Client: My target is a bacterial transcriptional regulator of the ArsR family, possibly just one domain of it, and my design is a 73-residue minibinder.

Target sequence: MIKAVAISAFGALAHEHRLQVFRMLIRKGPGGISAGDIAHRLGVPPSSLSFHLGQLERAGLIKSWRDQRRIIYAADIDGTRRVLTFLTEDCCDGHPEICGGLIAGNKARKGTPQRN

Starting design: DNEHYKTFAKIFAVLLEARLGGDLSELSKKELYKYFRKLGYKFWKAMFPDLPPLSPKELKKAFKEFYKYVKSQ

Modelled complex:
Amino acid sequence: MIKAVAISAFGALAHEHRLQVFRMLIRKGPGGISAGDIAHRLGVPPSSLSFHLGQLERAGLIKSWRDQRRIIYAADIDGTRRVLTFLTEDCCDGHPEICGGLIAGNKARKGTPQRN
Amino acid sequence: DNEHYKTFAKIFAVLLEARLGGDLSELSKKELYKYFRKLGYKFWKAMFPDLPPLSPKELKKAFKEFYKYVKSQ
């Protein structure tokens, strides 16, 4: 089950525009970006973007909601976690700080619990 | 050959960014290589199940593409 979800995510990310969209949304965080703004930043027609957004959403990597007359997209934390579980099953031995981003439970922007 | 390494490197980079909750460019080359070595063989097998497993030499080659991609953006 987790392997099949990861394979689906790899297929969805195997396109330059879909990689750029996902990276954009990961860095933006939970507030998301409107479809119009995504299309503007990529320099692509809205119809072309709509297809790419559909592929990412079907793979569980992004989600959307309506904000007034706009559709806002953001990274889907639950769907992305399944893919990341596959990637990190055995990776955290000896390097807990490397696995801290999603596991820490604190603000995602900081990445570590230590002060400075 | 080279295109498989580039595709692998880019997908690995964006998924690793999602895992860490941040921009990979803040990590040192040594830290990035540790992630890549730990996860790369499994990721490659999942992404290209019909290709042979990566050798350690091929892993280093793929890491060069990954590092270039991380630093390019």
């Amino acid at each position: 089950m987790i392997k099949a979800v990861a394979i689906s995510a790899f297929g969805a990310l195997a396109h330059e525009h879909r990689l750029q969209v996902f990276r954009m949304l990961i860095r933006k965080g939970p507030g998301g970006i409107s479809a119009g703004d995504i299309a503007h930043r990529l320099g692509v027609p809205p119809s072309s973007l709509s297809f790419h957004l559909g592929q990412l959403e079907r793979a569980g990597l992004i989600k959307s909601w309506r904000d007034q007359r706009r559709i806002i997209y953001a990274a889907d934390i639950d769907g992305t976690r399944r893919v990341l579980t596959f990637l990190t099953e055995d990776c955290c031995d000896g390097h807990p700080e490397i696995c801290g981003g999603l596991i820490a439970g604190n603000k995602a922007r900081k990445g570590t619990p230590q002060r400075n | 050959d080279n295109e498989h390494y580039k595709t692998f490197a880019k997908i690995f980079a964006v998924l690793l960014e999602a895992r860490l909750g941040g921009d990979l460019s803040e990590l040192s080359k040594k830290e990035l290589y540790k992630y890549f070595r730990k996860l790369g063989y499994k990721f490659w097998k999942a992404m290209f199940p019909d290709l042979p497993p990566l050798s350690p030499k091929e892993l280093k080659k793929a890491f060069k593409e990954f590092y270039k991609y991380v630093k390019s953006q």

What is the site like?

Consultant: It is largely helical. The target's F10, L13, L19, F22, I26, L84, F86 and L87 form a nonpolar surface bordered by charged R23, R27 and E89, and the binder meets it mainly with its first two helices. All structures and outcomes here are computed, and none is measured.

Client: Would I11F/V14G tighten or loosen the grip?

Consultant: Loosen it, the model predicts. The binder's I11 rests on the target's L13 and A14, and its V14 on the target's L19, F22 and R23. The variant has no reliable placement, perhaps because phenylalanine crowds one spot while glycine empties the other.

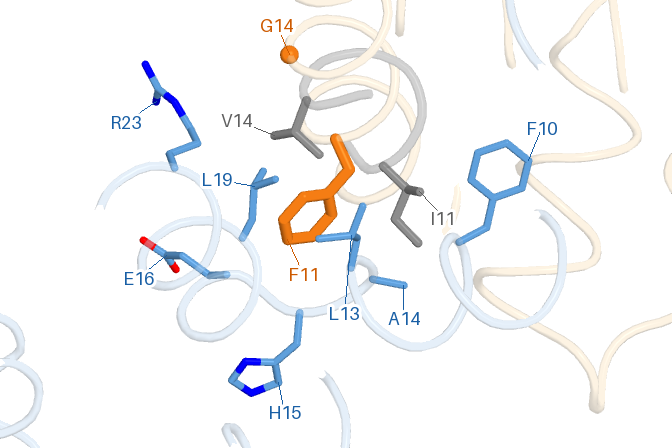
I11F/V14G near the target's L13, A14, L19 and R23, with old side chains gray, new ones orange and target residues blue. Here and below, any dashes link polar atoms that lie close in one sampled model; a bond that most other predictions lack is treated as absent in the text.

Client: Does K10L/F43M improve complementarity?

Consultant: No, predicted binding worsens. The binder's K10 lies against the target's L19, and its F43 against the target's F10 and L87. Both replacements are nonpolar, yet the pose becomes uncertain, so greasiness alone seems insufficient.

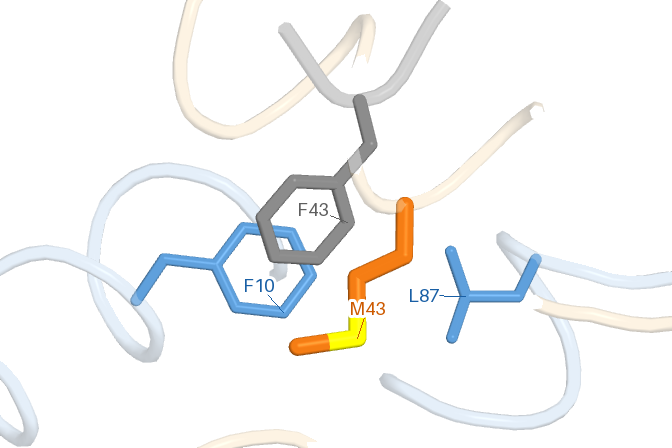
F43M beside the target's F10 and L87.

Client: Does L15E/D23E/Y35H/Y69N make the binder stick better?

Consultant: No, predicted binding is far worse, with no dependable pose. L15E is my main suspect, since it puts a charge where leucine nestles among the target's F10, L13, V83 and L87. The other mutations may contribute.

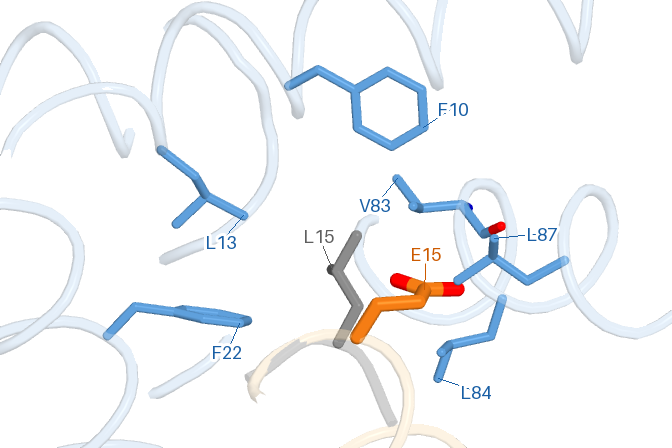
L15E, laid onto the earlier pose, among the target's F10, L13, V83 and L87.

Client: What is the net effect of R19L/L20A?

Consultant: A predicted gain, making this the current lead. Binder position 19 trades contacts with the target's T88 and C99, and a backbone hydrogen bond to L102, for leucine packing against L84, L102 and I103. The new alanine touches the target's N106. Leucine plausibly suits these oily neighbors better than arginine, though the mutations share the credit.

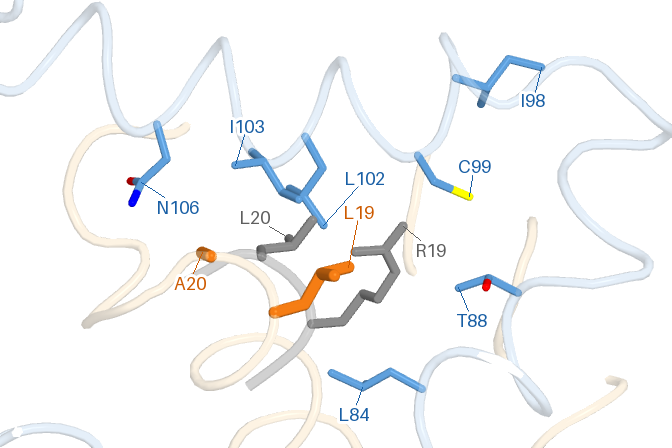
R19L/L20A with the target's L84, L102, I103 and N106.

Client: Would I11H/L19G/A20E/A46D tighten that lead's grip?

Consultant: It should loosen it greatly, and no convincing complex emerges. Glycine removes the leucine just gained, while polar side chains replace those touching the target's L13, A14, F10 and F86. The damage probably has several sources.

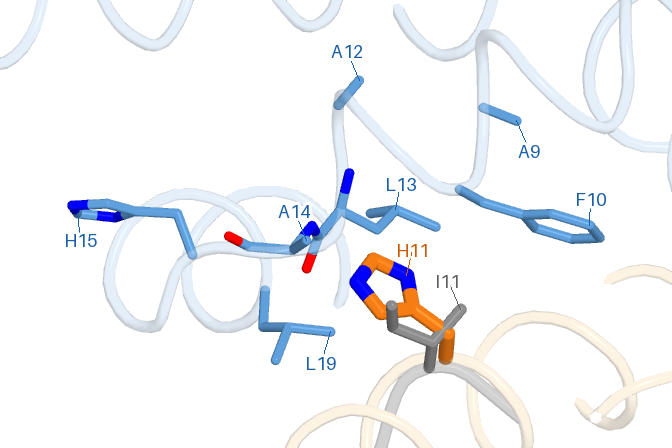
I11H, laid onto the earlier pose, near the target's L13 and A14.

Client: Is the fit better with E17F/S28D/K38M/F43I?

Consultant: No, modelled binding worsens. The binder's F17 lies against the target's R23, I26 and R27, but cannot form glutamate's salt bridges to those arginines. Binder M38 adds the target's C91, while I43 keeps L87 and loses F10. The new packing apparently fails to repay those losses.

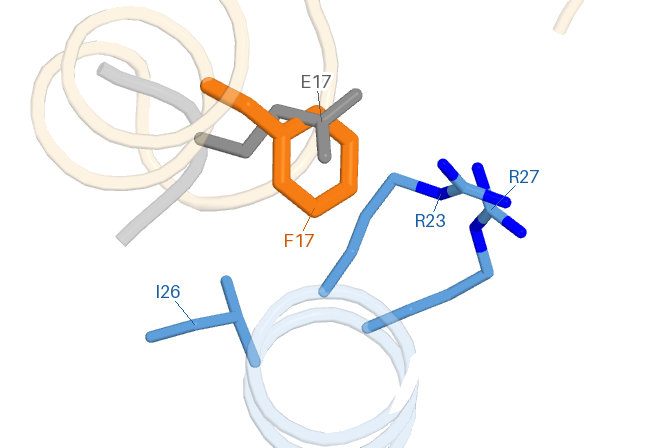
E17F beside the target's R23, I26 and R27.

Client: Does the binder stick better with E17Y/A46G?

Consultant: No, it is expected to bind far worse, and its position is unresolved. Tyrosine gives up the charge pairing with the target's R23 and R27. Glycine removes the methyl group touching the target's F10 and F86, and may weaken the helix.

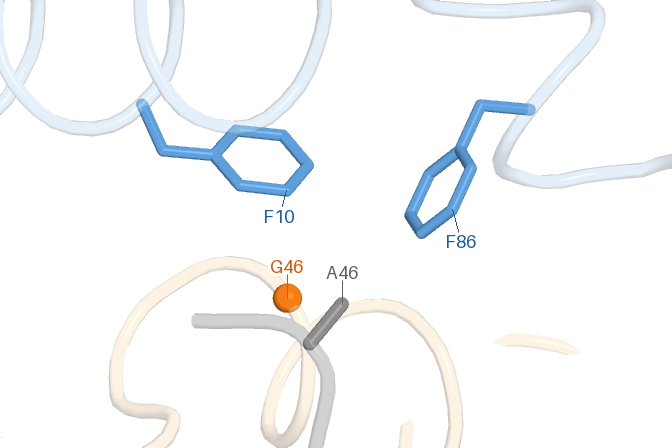
A46G next to the target's F10 and F86.

Client: Where does K10I/L19K/L39V/F43M leave binding overall?

Consultant: At a large predicted loss, without a trustworthy pose. K10I removes a salt bridge to the target's E16, and L19K brings a charge to its L84, L102 and I103. Either could hurt, as could the two changes in the second helix.

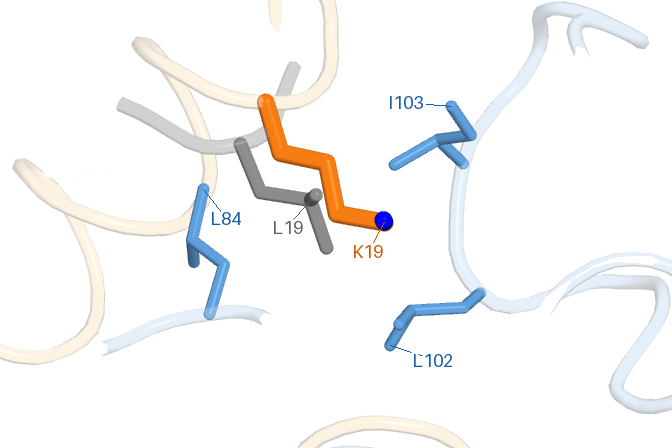
L19K facing the target's L84, L102 and I103.

Client: Tighter or looser with E17R/S28D/A46F/Q73Y?

Consultant: Much looser, by prediction, with no settled arrangement. Arginine at binder position 17 would face the target's R23 and R27 and probably repel them. Phenylalanine at 46 may also crowd the target's F10 and F86.

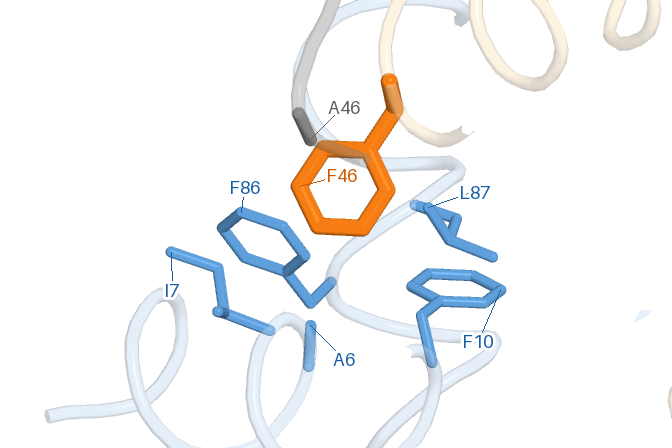
A46F near the target's I7, F10 and F86.

Client: Does D23W/M47I make the surfaces more complementary?

Consultant: No, computed binding worsens. The binder's D23 touches the target's R27 and pairs with K110, whereas tryptophan meets only G101. Isoleucine at 47 keeps the contact with the target's F10, so the lost charge pair is a plausible cause.

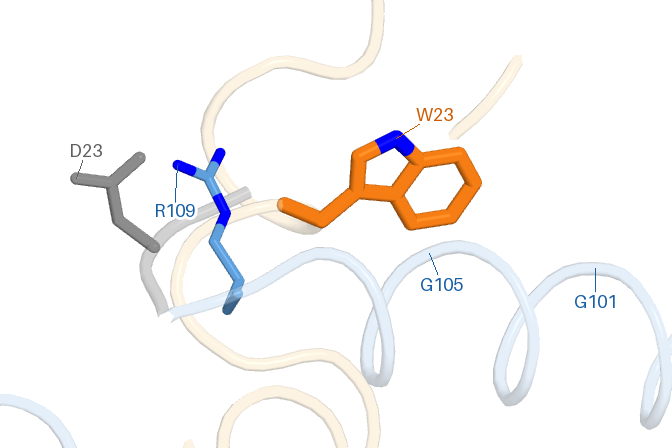
D23W near the target's G101, G105 and R109, with the old binder laid onto the new pose.

Client: Does F43L/A46E help it stick?

Consultant: Yes, predicted binding improves, and this becomes the current lead. Leucine keeps phenylalanine's contacts with the target's F10 and L87. Glutamate still lies against the target's F10 and F86 and adds a salt bridge to its K3. That pairing may help, although the binder's L19 slips off the target's L102.

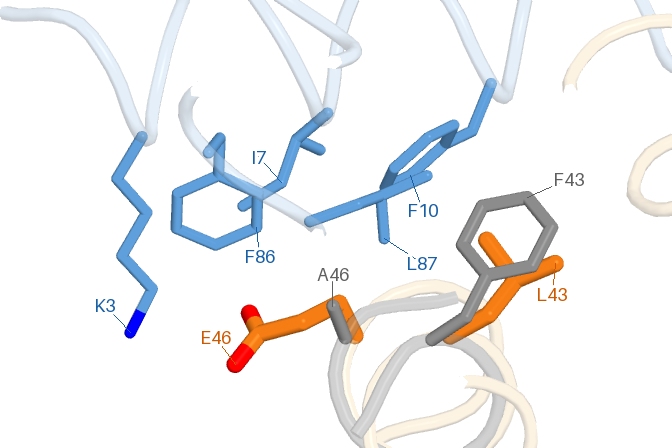
F43L/A46E with the target's K3, F10, F86 and L87.

Client: What is the net result of V14N/Y35H?

Consultant: A large loss in the model, which cannot place the binder with confidence. Valine sits among the target's L13, L19, F22 and R23, where asparagine's amide would likely lack hydrogen-bond partners. Histidine also replaces a tyrosine resting on the target's I103.

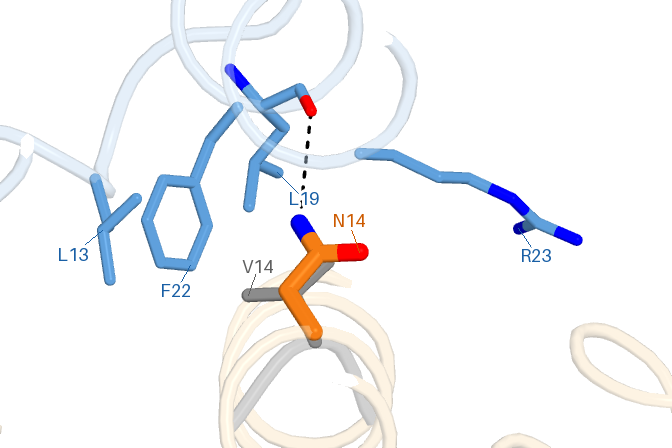
V14N among the target's L13, L19, F22 and R23.

Client: Would L16K/L27F strengthen or weaken the hold?

Consultant: Weaken it, as modelled. Lysine gains a hydrogen bond to the backbone of the target's L102, but phenylalanine finds no lasting partner, and the binder's L15 loses the target's F10. These contacts explain the result only loosely.

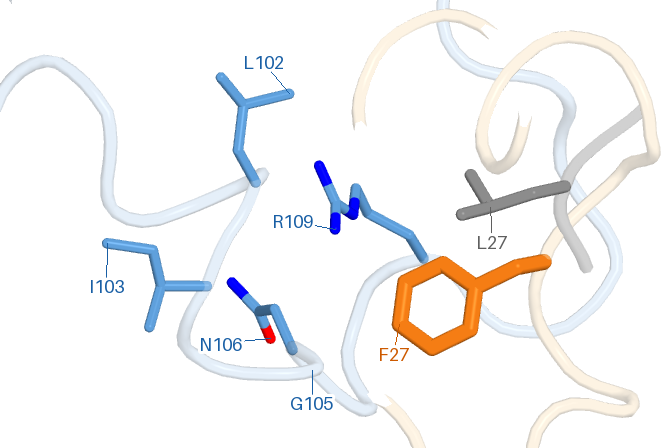
L27F near the target's L102, I103 and N106.

Client: Does E3K/A18I/L27M/E46A improve the fit?

Consultant: Yes, computed binding improves, so this is now the current lead. The binder's A18 touches only the target's I26, while isoleucine also reaches F22, T80 and L84. The pose shifts, moving the binder's L15 off the target's F10 and L13 and onto L87. Binder positions 3 and 27 make no steady contact, and E46A surrenders the bridge to the target's K3. I infer that filling the space at 18 outweighs that loss.

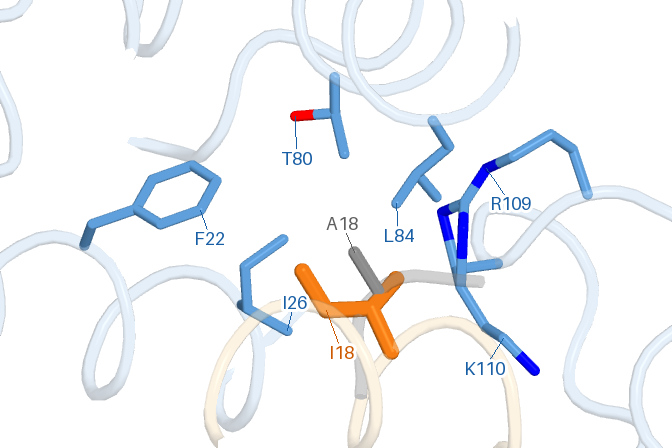
A18I with the target's F22, I26, T80 and L84.

Client: Is Y35M/Q73G a stickier binder?

Consultant: No, it is predicted to bind far worse. The pose moves, and binder position 35 swaps the target's L102 for I103. Glycine forms backbone hydrogen bonds to the target's R23 and R27 but loses glutamine's packing on R23. The size of the drop is not obvious from these contacts.

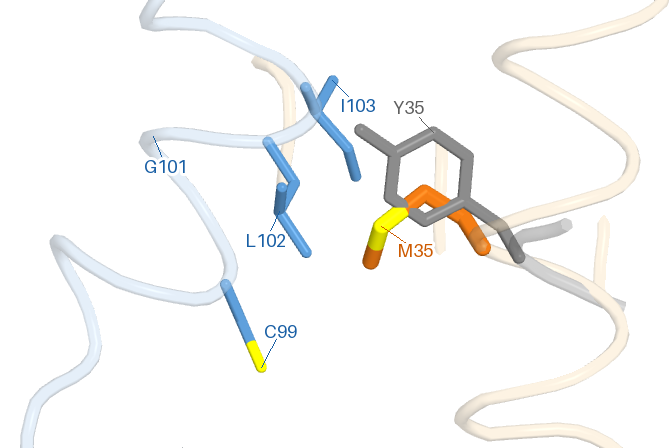
Y35M beside the target's L102 and I103.

Client: On balance, what does I18V/L39V do?

Consultant: It brings a large predicted loss. Each side chain is only a carbon smaller, but binder position 18 loses the target's F22, and 39 loses its T88. The binder's L15 also leaves the target's L87. Reach seems to matter here.

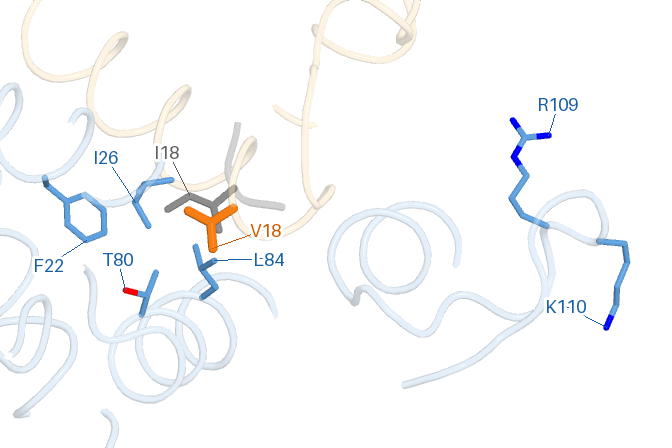
I18V with the target's F22, I26, T80 and L84.

Client: Would V14I/I18A tighten or loosen things?

Consultant: The expected grip is much looser. Isoleucine at binder position 14 meets the same target residues as valine, while alanine at 18 keeps only I26 and the pose shifts. Extra bulk at 14 apparently cannot make up for the lost F22, T80 and L84 contacts.

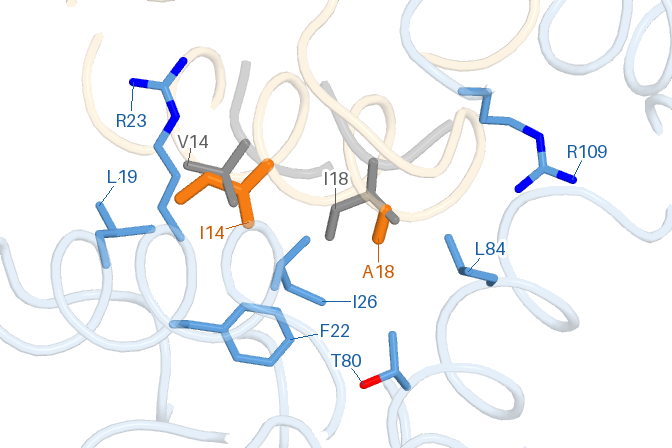
V14I/I18A near the target's L19, F22, I26, T80 and L84.

Client: Does K38L/A46I give a better match?

Consultant: No, predicted binding falls sharply. Leucine picks up the target's I98 and isoleucine adds its I7, while the binder's L15 trades the target's L87 for F10. The contacts do not account for so large a drop, though a branched side chain at 46 may fit awkwardly.

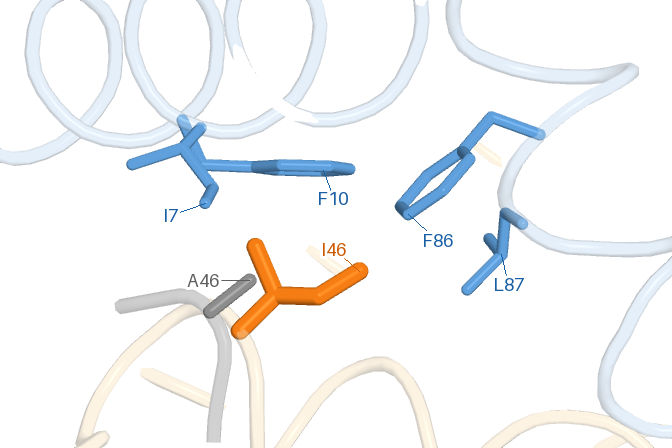
A46I beside the target's I7, F10 and F86.

Client: Does L19Y/K42Q make it stick better?

Consultant: No, modelled binding is far worse, and no credible pose remains. Tyrosine may be too large for leucine's place among the target's L84, T88 and L102. Glutamine lacks the charge with which lysine pairs with the target's E89 and D90.

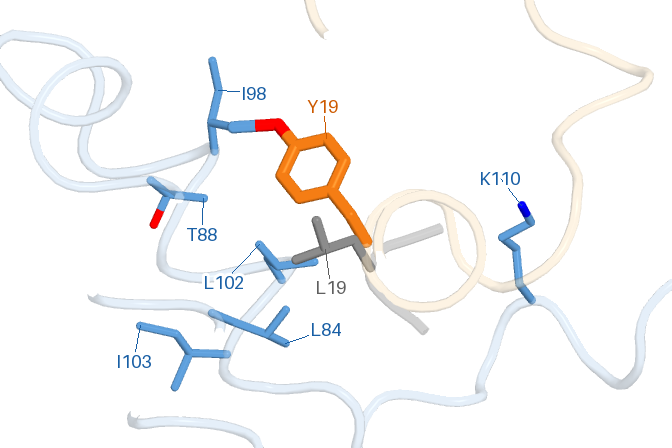
L19Y near the target's L84, T88 and L102.

Client: Which design comes out best overall?

Consultant: The current lead, which carries E3K/A18I/R19L/L20A/L27M/F43L relative to the start, with position 46 back at alanine. It is predicted to bind far better than the starting design, and its interface is modelled with confidence.

Final design: DNKHYKTFAKIFAVLLEILAGGDLSEMSKKELYKYFRKLGYKLWKAMFPDLPPLSPKELKKAFKEFYKYVKSQ

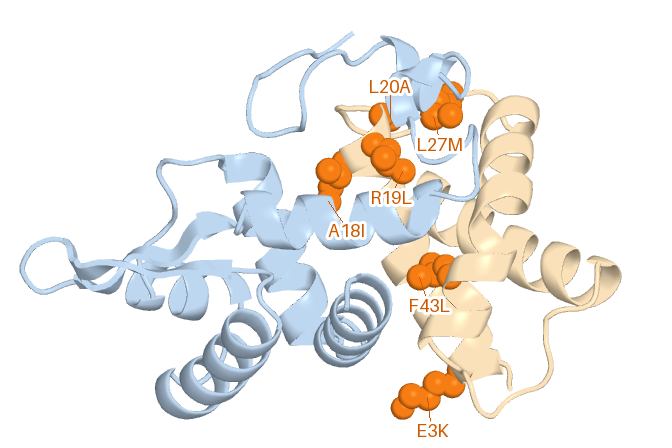
The whole final complex, with the target pale blue, the binder pale orange and side chains that differ from the start as orange spheres.

Client: So what does this target want from a binder?

Consultant: The predictions favor a well-fitted aliphatic face on the first helix: binder I11, V14, L15, I18 and L19. In particular, I18 spans the target's F22, I26, T80 and L84, and L19 meets its L84, T88 and L102. On the second helix, they favor Y35 against the target's L102, L39 against L87 and T88, and L43, A46 and M47 around F10. Glutamate is also tolerated at 46, near the target's K3.

Around the edge they favor complementary charges: binder E17 for the target's R23 and R27, K10 for E16, and K42 for E89 and D90. They disfavor polar residues or glycine on the aliphatic face, shorter side chains at 18 and 39, bulky nonpolar ones at 46, and loss of the acid at 17. Since every variant combines mutations, each preference is an inference.